User: What surface does this minibinder have to cover on its target, a histidine kinase from Treponemataceae?

Target: MSKQSKKPIMYSALEVANFCGVVNQTAINWIKNNHLKASSTPGGQFRIYPDDLIAFMRERNMRVPEKVLSDAAASKPSESQSDALSVLVVDDDVALNDVLSQYLRTQLAAFPNVRAHEVSVVQAYDGFDAGSRMATLHPSVVVLDLDLPGVDGFDLCRRIKETEEFARPSVVVITALEDSFSESKCRALGVEQYFKKPLAFASVWDAVCTLLQLKS

Starting binder: SPSSGAAAREFMRKKDELFQKAPEANRAEILELIRERFRKSADRFSPEERRRIRRFMRELEEEVERQ

The two are predicted to dock like this:
């Protein structure tokens, strides 16, 4: 269990310049021209997170100093397993996927528990991309449409629950299928919640919030 | 300030886009989401901007009622 009182590690523009081997004004110019993501303190000082510096340096083919890599690791509760919570929304209906995902993002951003503000919502519009994202991001919750083209949705649910590479996400099924067998089959596969379309977005949010353990 | 209306215009533009994309069955829920977001961010808008945003939300409500 991580210690929650630890201050985040952040760099000044001068520290960035030293890491990159440039003069301070060059680092300031990168920030002012929106090439390097930074925030400002009330006193007007720039502050740069180690992860943003790493992304910037790698984009520019710079060697990242070991100290920056270790500082990025120390700023996270868990460095190797990506304990950051994420939700993956999988549906080939682009409009529904986009709107539901934005709804979830808005609810997370407004939720009183500050952990919710660190949760990302990621989207996939087909089974191949969904599998790739599950293997790389290890989402905590997958909202899955059973009606993906060219994919047996029940077989996909089974694979999600059985594939160790996916790290056993909680699964919320959404579907236009109308028979009662589908719900029973999903529950036998270990699916945590099942919703028929047209969706009540508030119900999907309640399930996601519960599965992310954000409610007190 | 001449630029003070930009935040309200951007809010309304983004929320209208979200509303227009929404499936018909979900437009009422999206409208309620927009209202909630406005309530939580209202202090960043001037009184005149708030009136414009409230008018905008009433227009969306009328669209929901027509469906």
């Amino acid at each position: 269990m991580s210690k929650q009182s630890k201050k985040p590690i952040m760099y000044s523009a001068l520290e960035v310049a030293n890491f990159c081997g440039v003069v301070n004004q060059t680092a300031i110019n990168w920030i002012k021209n929106n090439h390097l993501k930074a925030s400002s303190t009330p006193g007007g000082q720039f502050r740069i997170y180690p992860d943003d510096l790493i992304a910037f340096m790698r984009e520019r083919n710079m060697r990242v100093p070991e100290k920056v890599l270790s500082d990025a690791a120390a700023s996270k509760p868990s460095e190797s397993q990506s304990d950051a919570l994420s939700v993956l929304v999988v549906d080939d209906d682009v409009a529904l996927n986009d709107v539901l995902s934005q709804y979830l993002r808005t609810q997370l951003a407004a939720f009183p528990n500050v952990r919710a503000h660190e949760v990302s919502v990621v989207q996939a519009y087909d089974g191949f991309d969904a599998g790739s994202r599950m293997a790389t991001l290890h989402p905590s919750v997958v909202v899955l449409d059973l009606d993906l083209p060219g994919v047996d949705g029940f077989d996909l649910c089974r694979r999600i629950k059985e594939t160790e590479e996916f790290a056993r996400p909680s699964v919320v099924v959404i579907t236009a299928l109308e028979d009662s067998f589908s719900e029973s089959k999903c529950r036998a596969l270990g699916v945590e919640q099942y919703f028929k379309k047209p969706l009540a977005f508030a119900s999907v949010w309640d399930a996601v919030c519960t599965l992310l353990q954000l409610k007190s | 300030s001449p630029s003070s209306g930009a935040a309200a215009r951007e809010f309304m533009r983004k929320k209208d886009e979200l509303f227009q994309k929404a499936p018909e069955a979900n437009r009422a829920e999206i409208l309620e989401l927009i209202r909630e977001r406005f309530r939580k961010s209202a202090d960043r808008f001037s009184p005149e901007e708030r009136r414009r945003i409230r008018r905008f939300m009433r227009e969306l409500e009328e669209e929901v009622e027509r469906q």

Model: The patch is one face of a helix, together with a nearby loop and the start of another helix. It mixes hydrophobic and polar side chains. Every structure and outcome discussed here is computed, not measured. Each mutant is compared with the parent, meaning the best design so far.

User: What does K14F/I30M/L33F do to the starting binder?

Model: K14 lies in its first helix, I30 and L33 in its second. Their contacts are unknown, since the starting binder cannot be placed reliably on the target. The calculation disfavors this mutant. Its placement is also uncertain, so contacts offer no explanation.

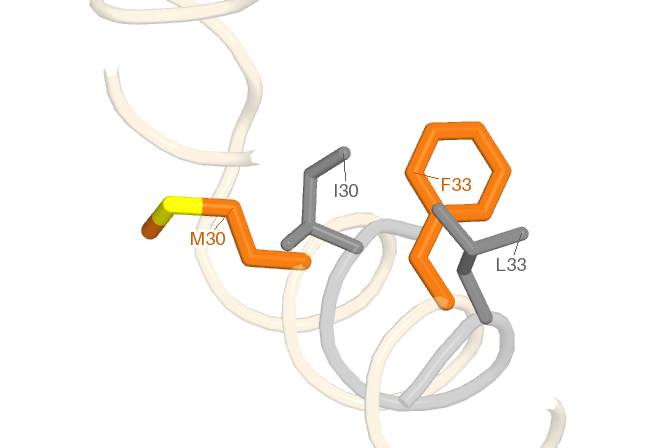
Binder changes L33F and I30M, with old side chains gray and new ones orange; target residues, blue in close-ups, are too distant to appear. In every panel, a dashed line is a polar contact in that particular model; some don't hold up in repeat predictions, and the text doesn't count them.

User: And E29L/L33I/E36D?

Model: All three sit in the second helix, with no known partners. The mutant is disfavored and has no dependable pose from which to read a cause.

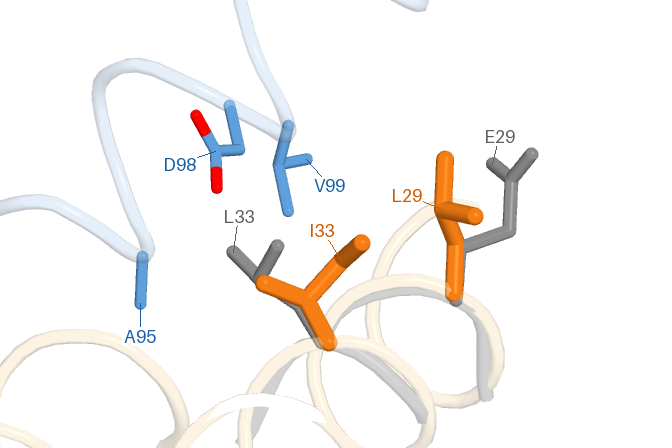
E29L and L33I, with target residues A95, D98 and V99.

User: How about A22L/N26M/I30L?

Model: Binder A22 is in the loop before the second helix, which holds N26 and I30; none has an assignable contact. This too is disfavored. The added hydrophobic surface leaves the placement unresolved.

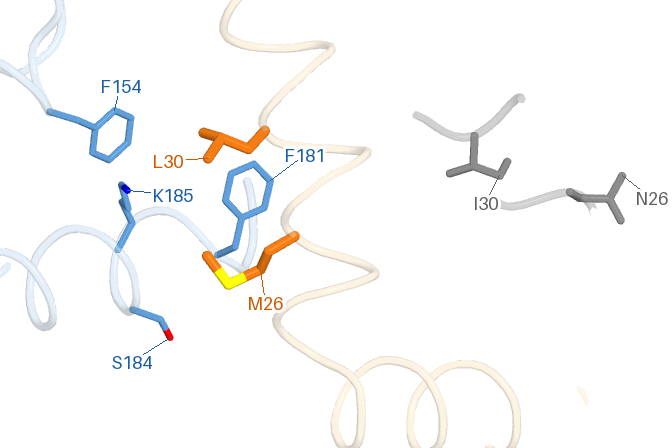
I30L and N26M, with target residues F154, F181, S184 and K185.

User: What happens with L33F/R44E?

Model: Both are second-helix positions with unknown contacts. The calculation disfavors the pair, again without a trustworthy pose to explain why. The starting binder remains the parent.

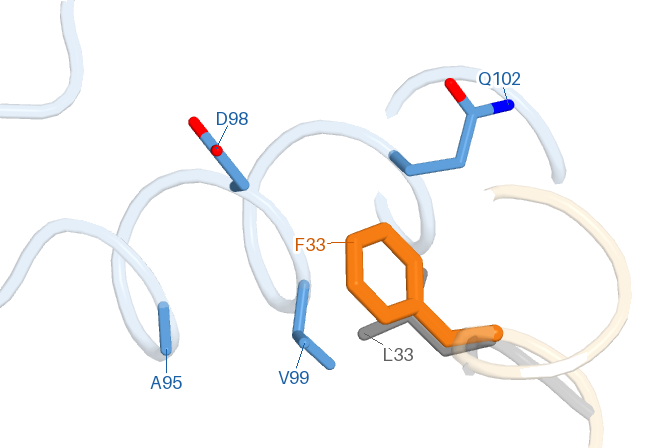
L33F, with target residues A95, D98, V99 and Q102.

User: And K14E/R37Q?

Model: This replaces a positive residue in each of the first two helices, neither with a known partner. The mutant is favored and becomes the parent. The binder now has a credible pose, with Q37 against target T106 and E14 making no lasting contact. Reduced positive charge may help, but neither change is tested alone.

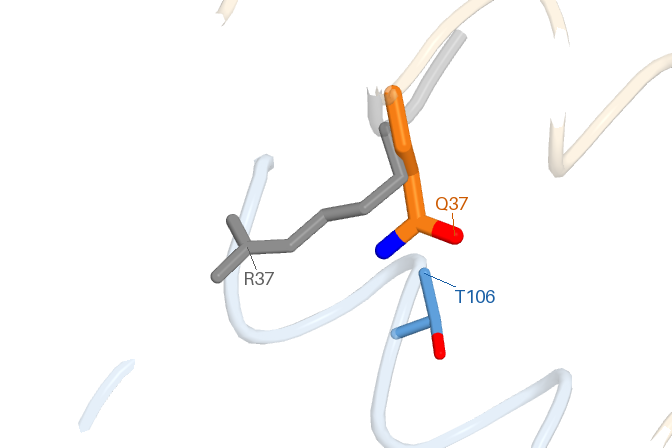
R37Q, with target residue T106.

User: What about K15F/L18M/K21M in the first helix?

Model: Binder K15 has no stable partner, while L18 rests on target V99 and Q102. Binder K21 lies along target A95, D98 and V99, forming a salt bridge with D98. The calculation disfavors the mutant, so the parent stays. In a shifted pose, M18 adds target Y103, but M21 keeps only V99. Losing the salt bridge is a plausible cost.

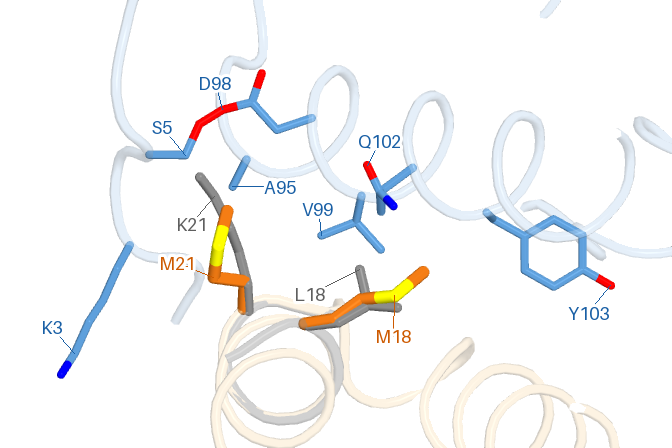
K21M and L18M, with target residues including A95, D98, V99, Q102 and Y103.

User: How does K21R/L33M fare?

Model: K21 makes that bridge, and second-helix L33 leans on target Y103 and T106. The mutant is neither favored nor disfavored, and is not kept. R21 retains the bridge to D98 but leaves A95 and V99, while M33 has leucine's partners. Preserving the charge pair and the hydrophobic contact at 33 may suffice here.

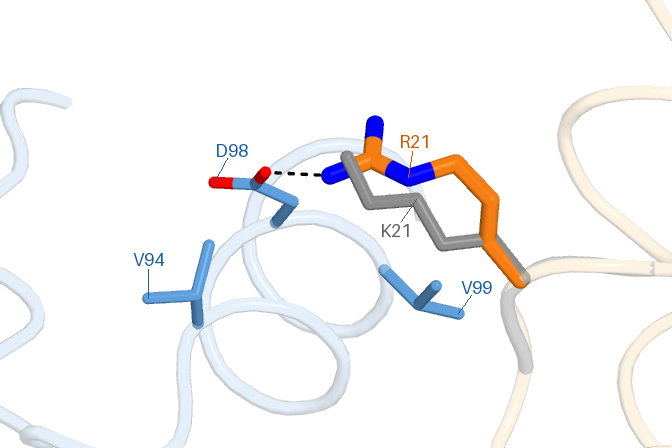
K21R, with target residues V94, D98 and V99.

User: And A22M/E29V/I30F?

Model: Binder A22 touches target V99, and I30 meets V99 and F201. Binder E29 sits against target A200 and F201 and hydrogen-bonds to the backbone of F201 and A202. This mutant is strongly disfavored and can no longer be placed reliably. Valine's side chain cannot make those bonds, and the larger residues at 22 and 30 may crowd V99.

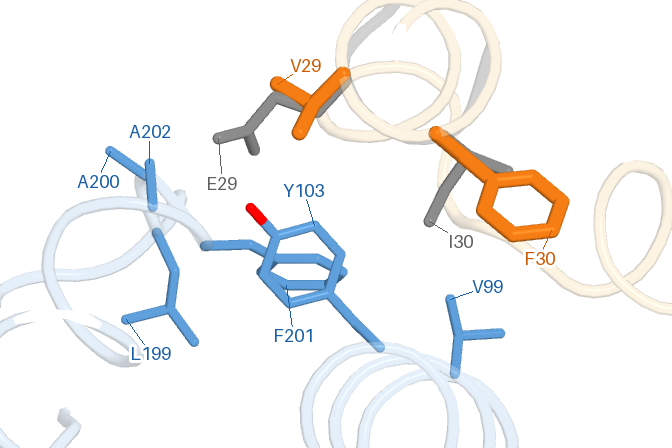
E29V and I30F, with target residues including V99, A200, F201 and A202.

User: What does E36Q/S41Q/R44E do?

Model: None of these second-helix residues consistently touches the target. The calculation favors the mutant, making it the parent. The pose adjusts and Q36 grazes target Q107, while Q41 and E44 remain unengaged. Contacts explain little here; altered charge distribution or helix stability might contribute.

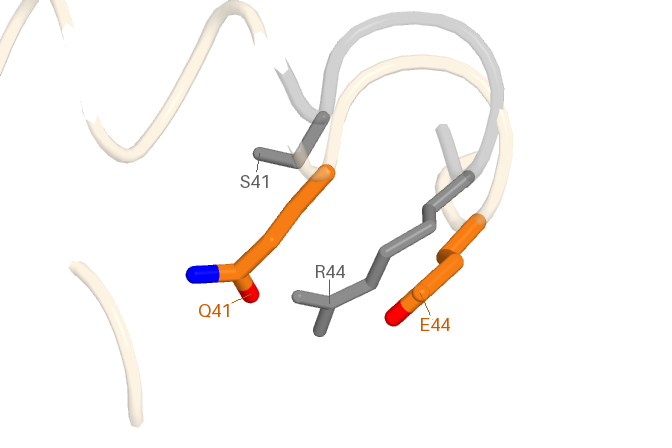
R44E and S41Q, with no target residue near enough to show.

User: What about K15F/L18M/L33F?

Model: K15 still lacks a partner, L18 meets target V99 and Q102, and L33 meets target Y103 and T106. This combination is favored and carried forward. As the pose shifts, M18 adds Y103 and F33 adds Q107, while F15 finds no regular contact.

Broader coverage of the target helix may explain the gain, though no single change can claim it. K15F/L18M also appears in the disfavored mutant containing K21M, which casts suspicion on losing that lysine. L33F appears in two disfavored mutants of the starting binder, so any benefit may depend on context.

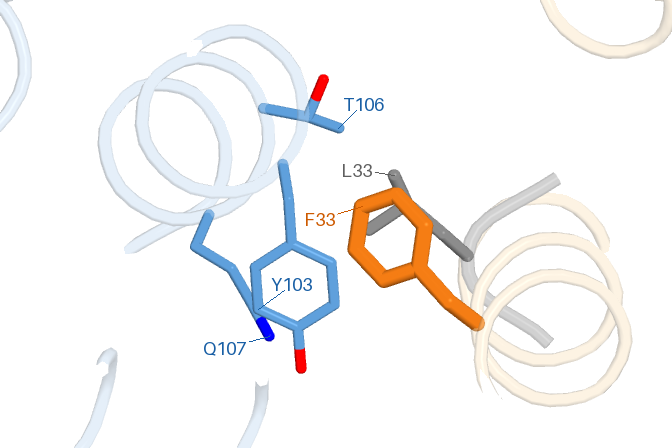
L33F, with target residues Y103, T106 and Q107.

User: And E14Y/N26F/K40I?

Model: Binder E14 brushes target Q102, and second-helix K40 brushes Q107 and A110. Binder N26 hydrogen-bonds to the backbone of target L199 and rests against F201. The calculation strongly disfavors the mutant, and its pose becomes uncertain. Phenylalanine cannot replace asparagine's hydrogen bond, a likely cost, although the other changes may share the blame.

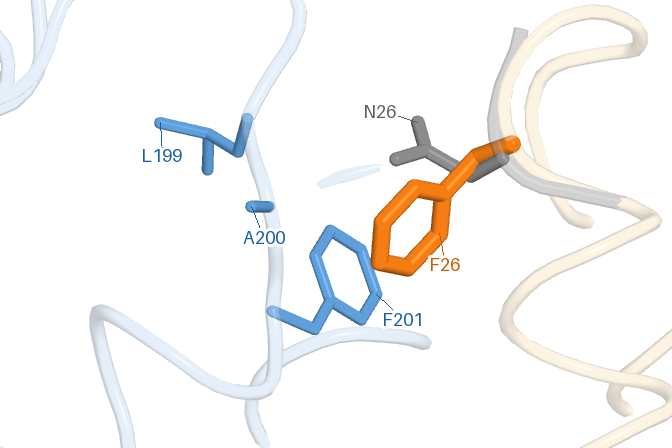
N26F, with target residues L199, A200 and F201.

User: How about E29Q/I30E?

Model: E29 bonds to the target backbone at F201 and A202, while I30 covers V99 and F201. The pair is strongly disfavored, with no reliable placement. Putting a charge against that hydrophobic patch is probably costly, and glutamine may accept the backbone hydrogen bonds less well than glutamate.

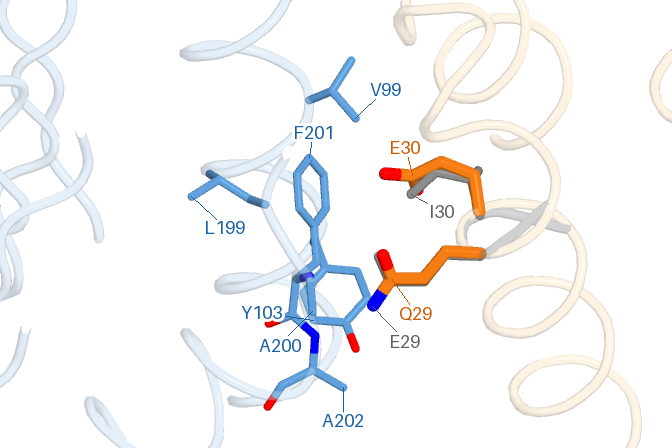
E29Q and I30E, with target residues including V99, F201 and A202.

User: What happens with M18L/K21R?

Model: M18 spans target V99, Q102 and Y103; K21 touches A95 and V99 and bridges to D98. The calculation disfavors this mutant by a wide margin. L18 loses Y103, and R21 keeps only D98, bridge included. Elsewhere, binder I30 leaves target V99 and binder Q37 leaves T106, which F15 now reaches. Since K21R is tolerated alongside L33M, losing methionine may matter more, though that comparison involves a different parent.

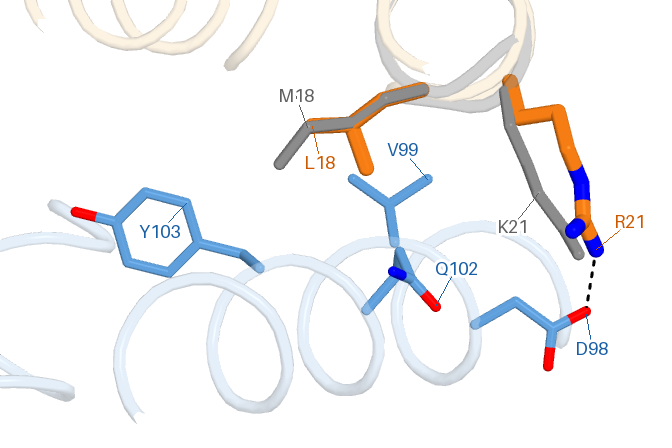
K21R and M18L, with target residues D98, V99, Q102 and Y103.

User: And K40R/R54E?

Model: K40 only skims target Q107 and A110, and R54, in the binder's third helix, has no persistent contact. The mutant is favored and becomes the parent. R40 settles against A110, perhaps through arginine's longer reach. E54 gains no partner, but an effect of its reversed charge cannot be excluded.

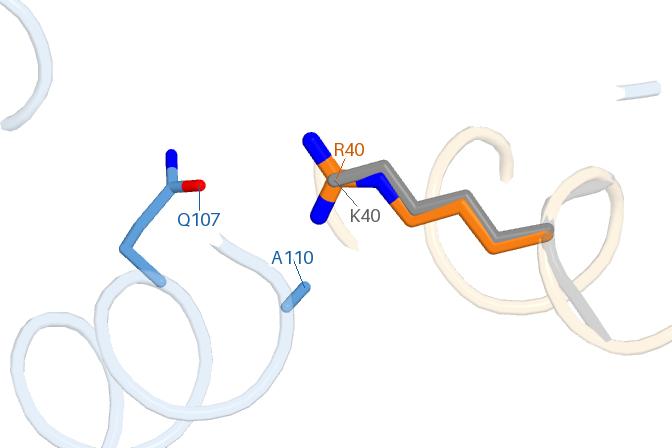
K40R, with target residues Q107 and A110.

User: What about K21R/E29A?

Model: K21 contacts target A95 and V99 and pairs with D98, while E29 holds the backbone of F201 and A202. The mutant is strongly disfavored, and no dependable pose remains. Alanine removes the hydrogen-bonding group at 29, the likelier cause, although R21 may contribute.

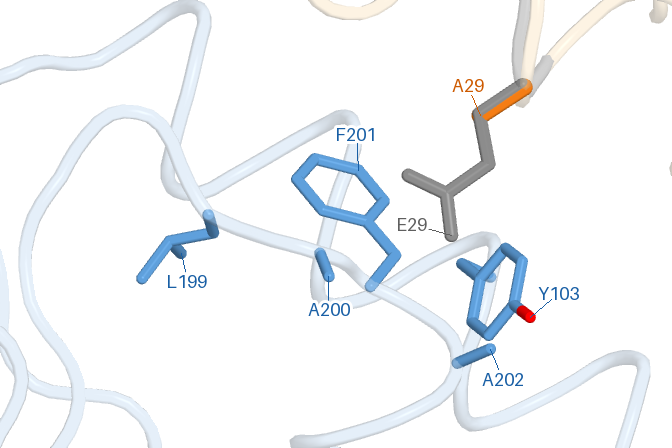
E29A, with target residues including A200, F201 and A202.

User: How does F38H/P47G fare?

Model: Binder F38, in the second helix, and P47, in the third, make no sustained target contact. The calculation has no real preference, so the parent stays. The pose moves and binder P23 comes to rest on target L96. Neither new residue engages the target, which may explain the tolerance.

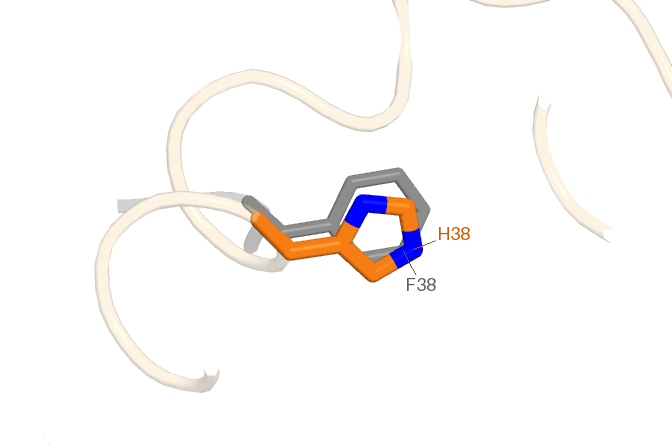
F38H, with no target residue near enough to show.

User: And P23L/E29D?

Model: P23, in the binder's loop, lightly touches target L96, and E29 makes its backbone bonds to F201 and A202. This mutant is strongly disfavored and its placement is unclear. Aspartate keeps the charge but may be too short for those bonds. Replacing proline could also loosen the loop.

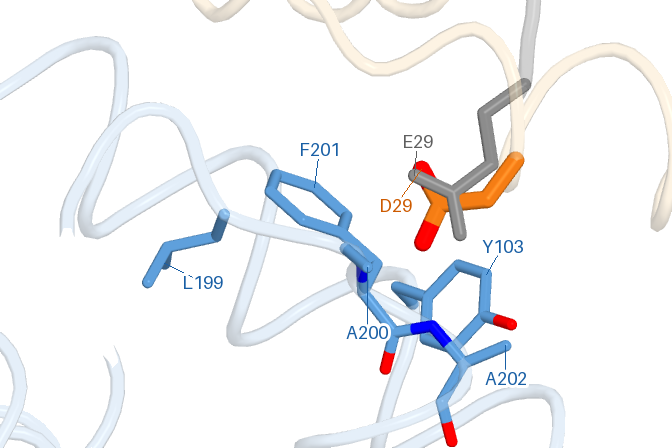
E29D, with target residues including A200, F201 and A202.

User: Which design comes out best overall?

Model: The parent established by K40R/R54E, which the calculation strongly favors over the start and models with a confident interface. It carries K14E/K15F/L18M/L33F/E36Q/R37Q/K40R/S41Q/R44E/R54E.

Final binder: SPSSGAAAREFMREFDEMFQKAPEANRAEILEFIRQQFRRQADEFSPEERRRIERFMRELEEEVERQ

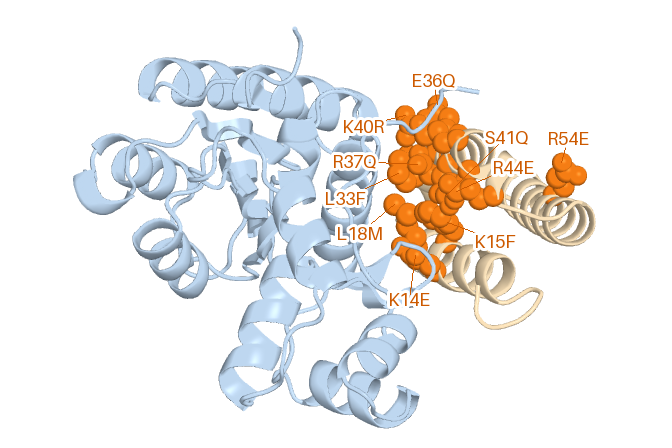
The whole final complex, with the target pale blue, the binder pale orange and side chains that differ from the start as orange spheres.

User: So what does this target want from a binder?

Model: The predictions favor a hydrophobic center with polar anchors around it. In the center, binder M18 covers target V99, Q102 and Y103, binder I30 covers V99 and F201, and aromatic F33 covers Y103, T106 and Q107. The binder's small A22 and A25 fit against target V99 and P198, respectively.

For anchors, they favor a positive side chain at 21, preferably lysine, opposite target D98; asparagine at 26 for the backbone of L199; and glutamate at 29 for the backbone of F201 and A202. Along the target helix, binder E14 hydrogen-bonds to Q102, Q37 meets T106, and R40 reaches A110.

They argue against removing the charge at 21, placing bulky hydrophobic residues at 22 or 26, putting a charge or aromatic ring at 30, and especially replacing E29, since every mutant that does so is disfavored. All these changes come in combinations, so each position's preference remains an inference.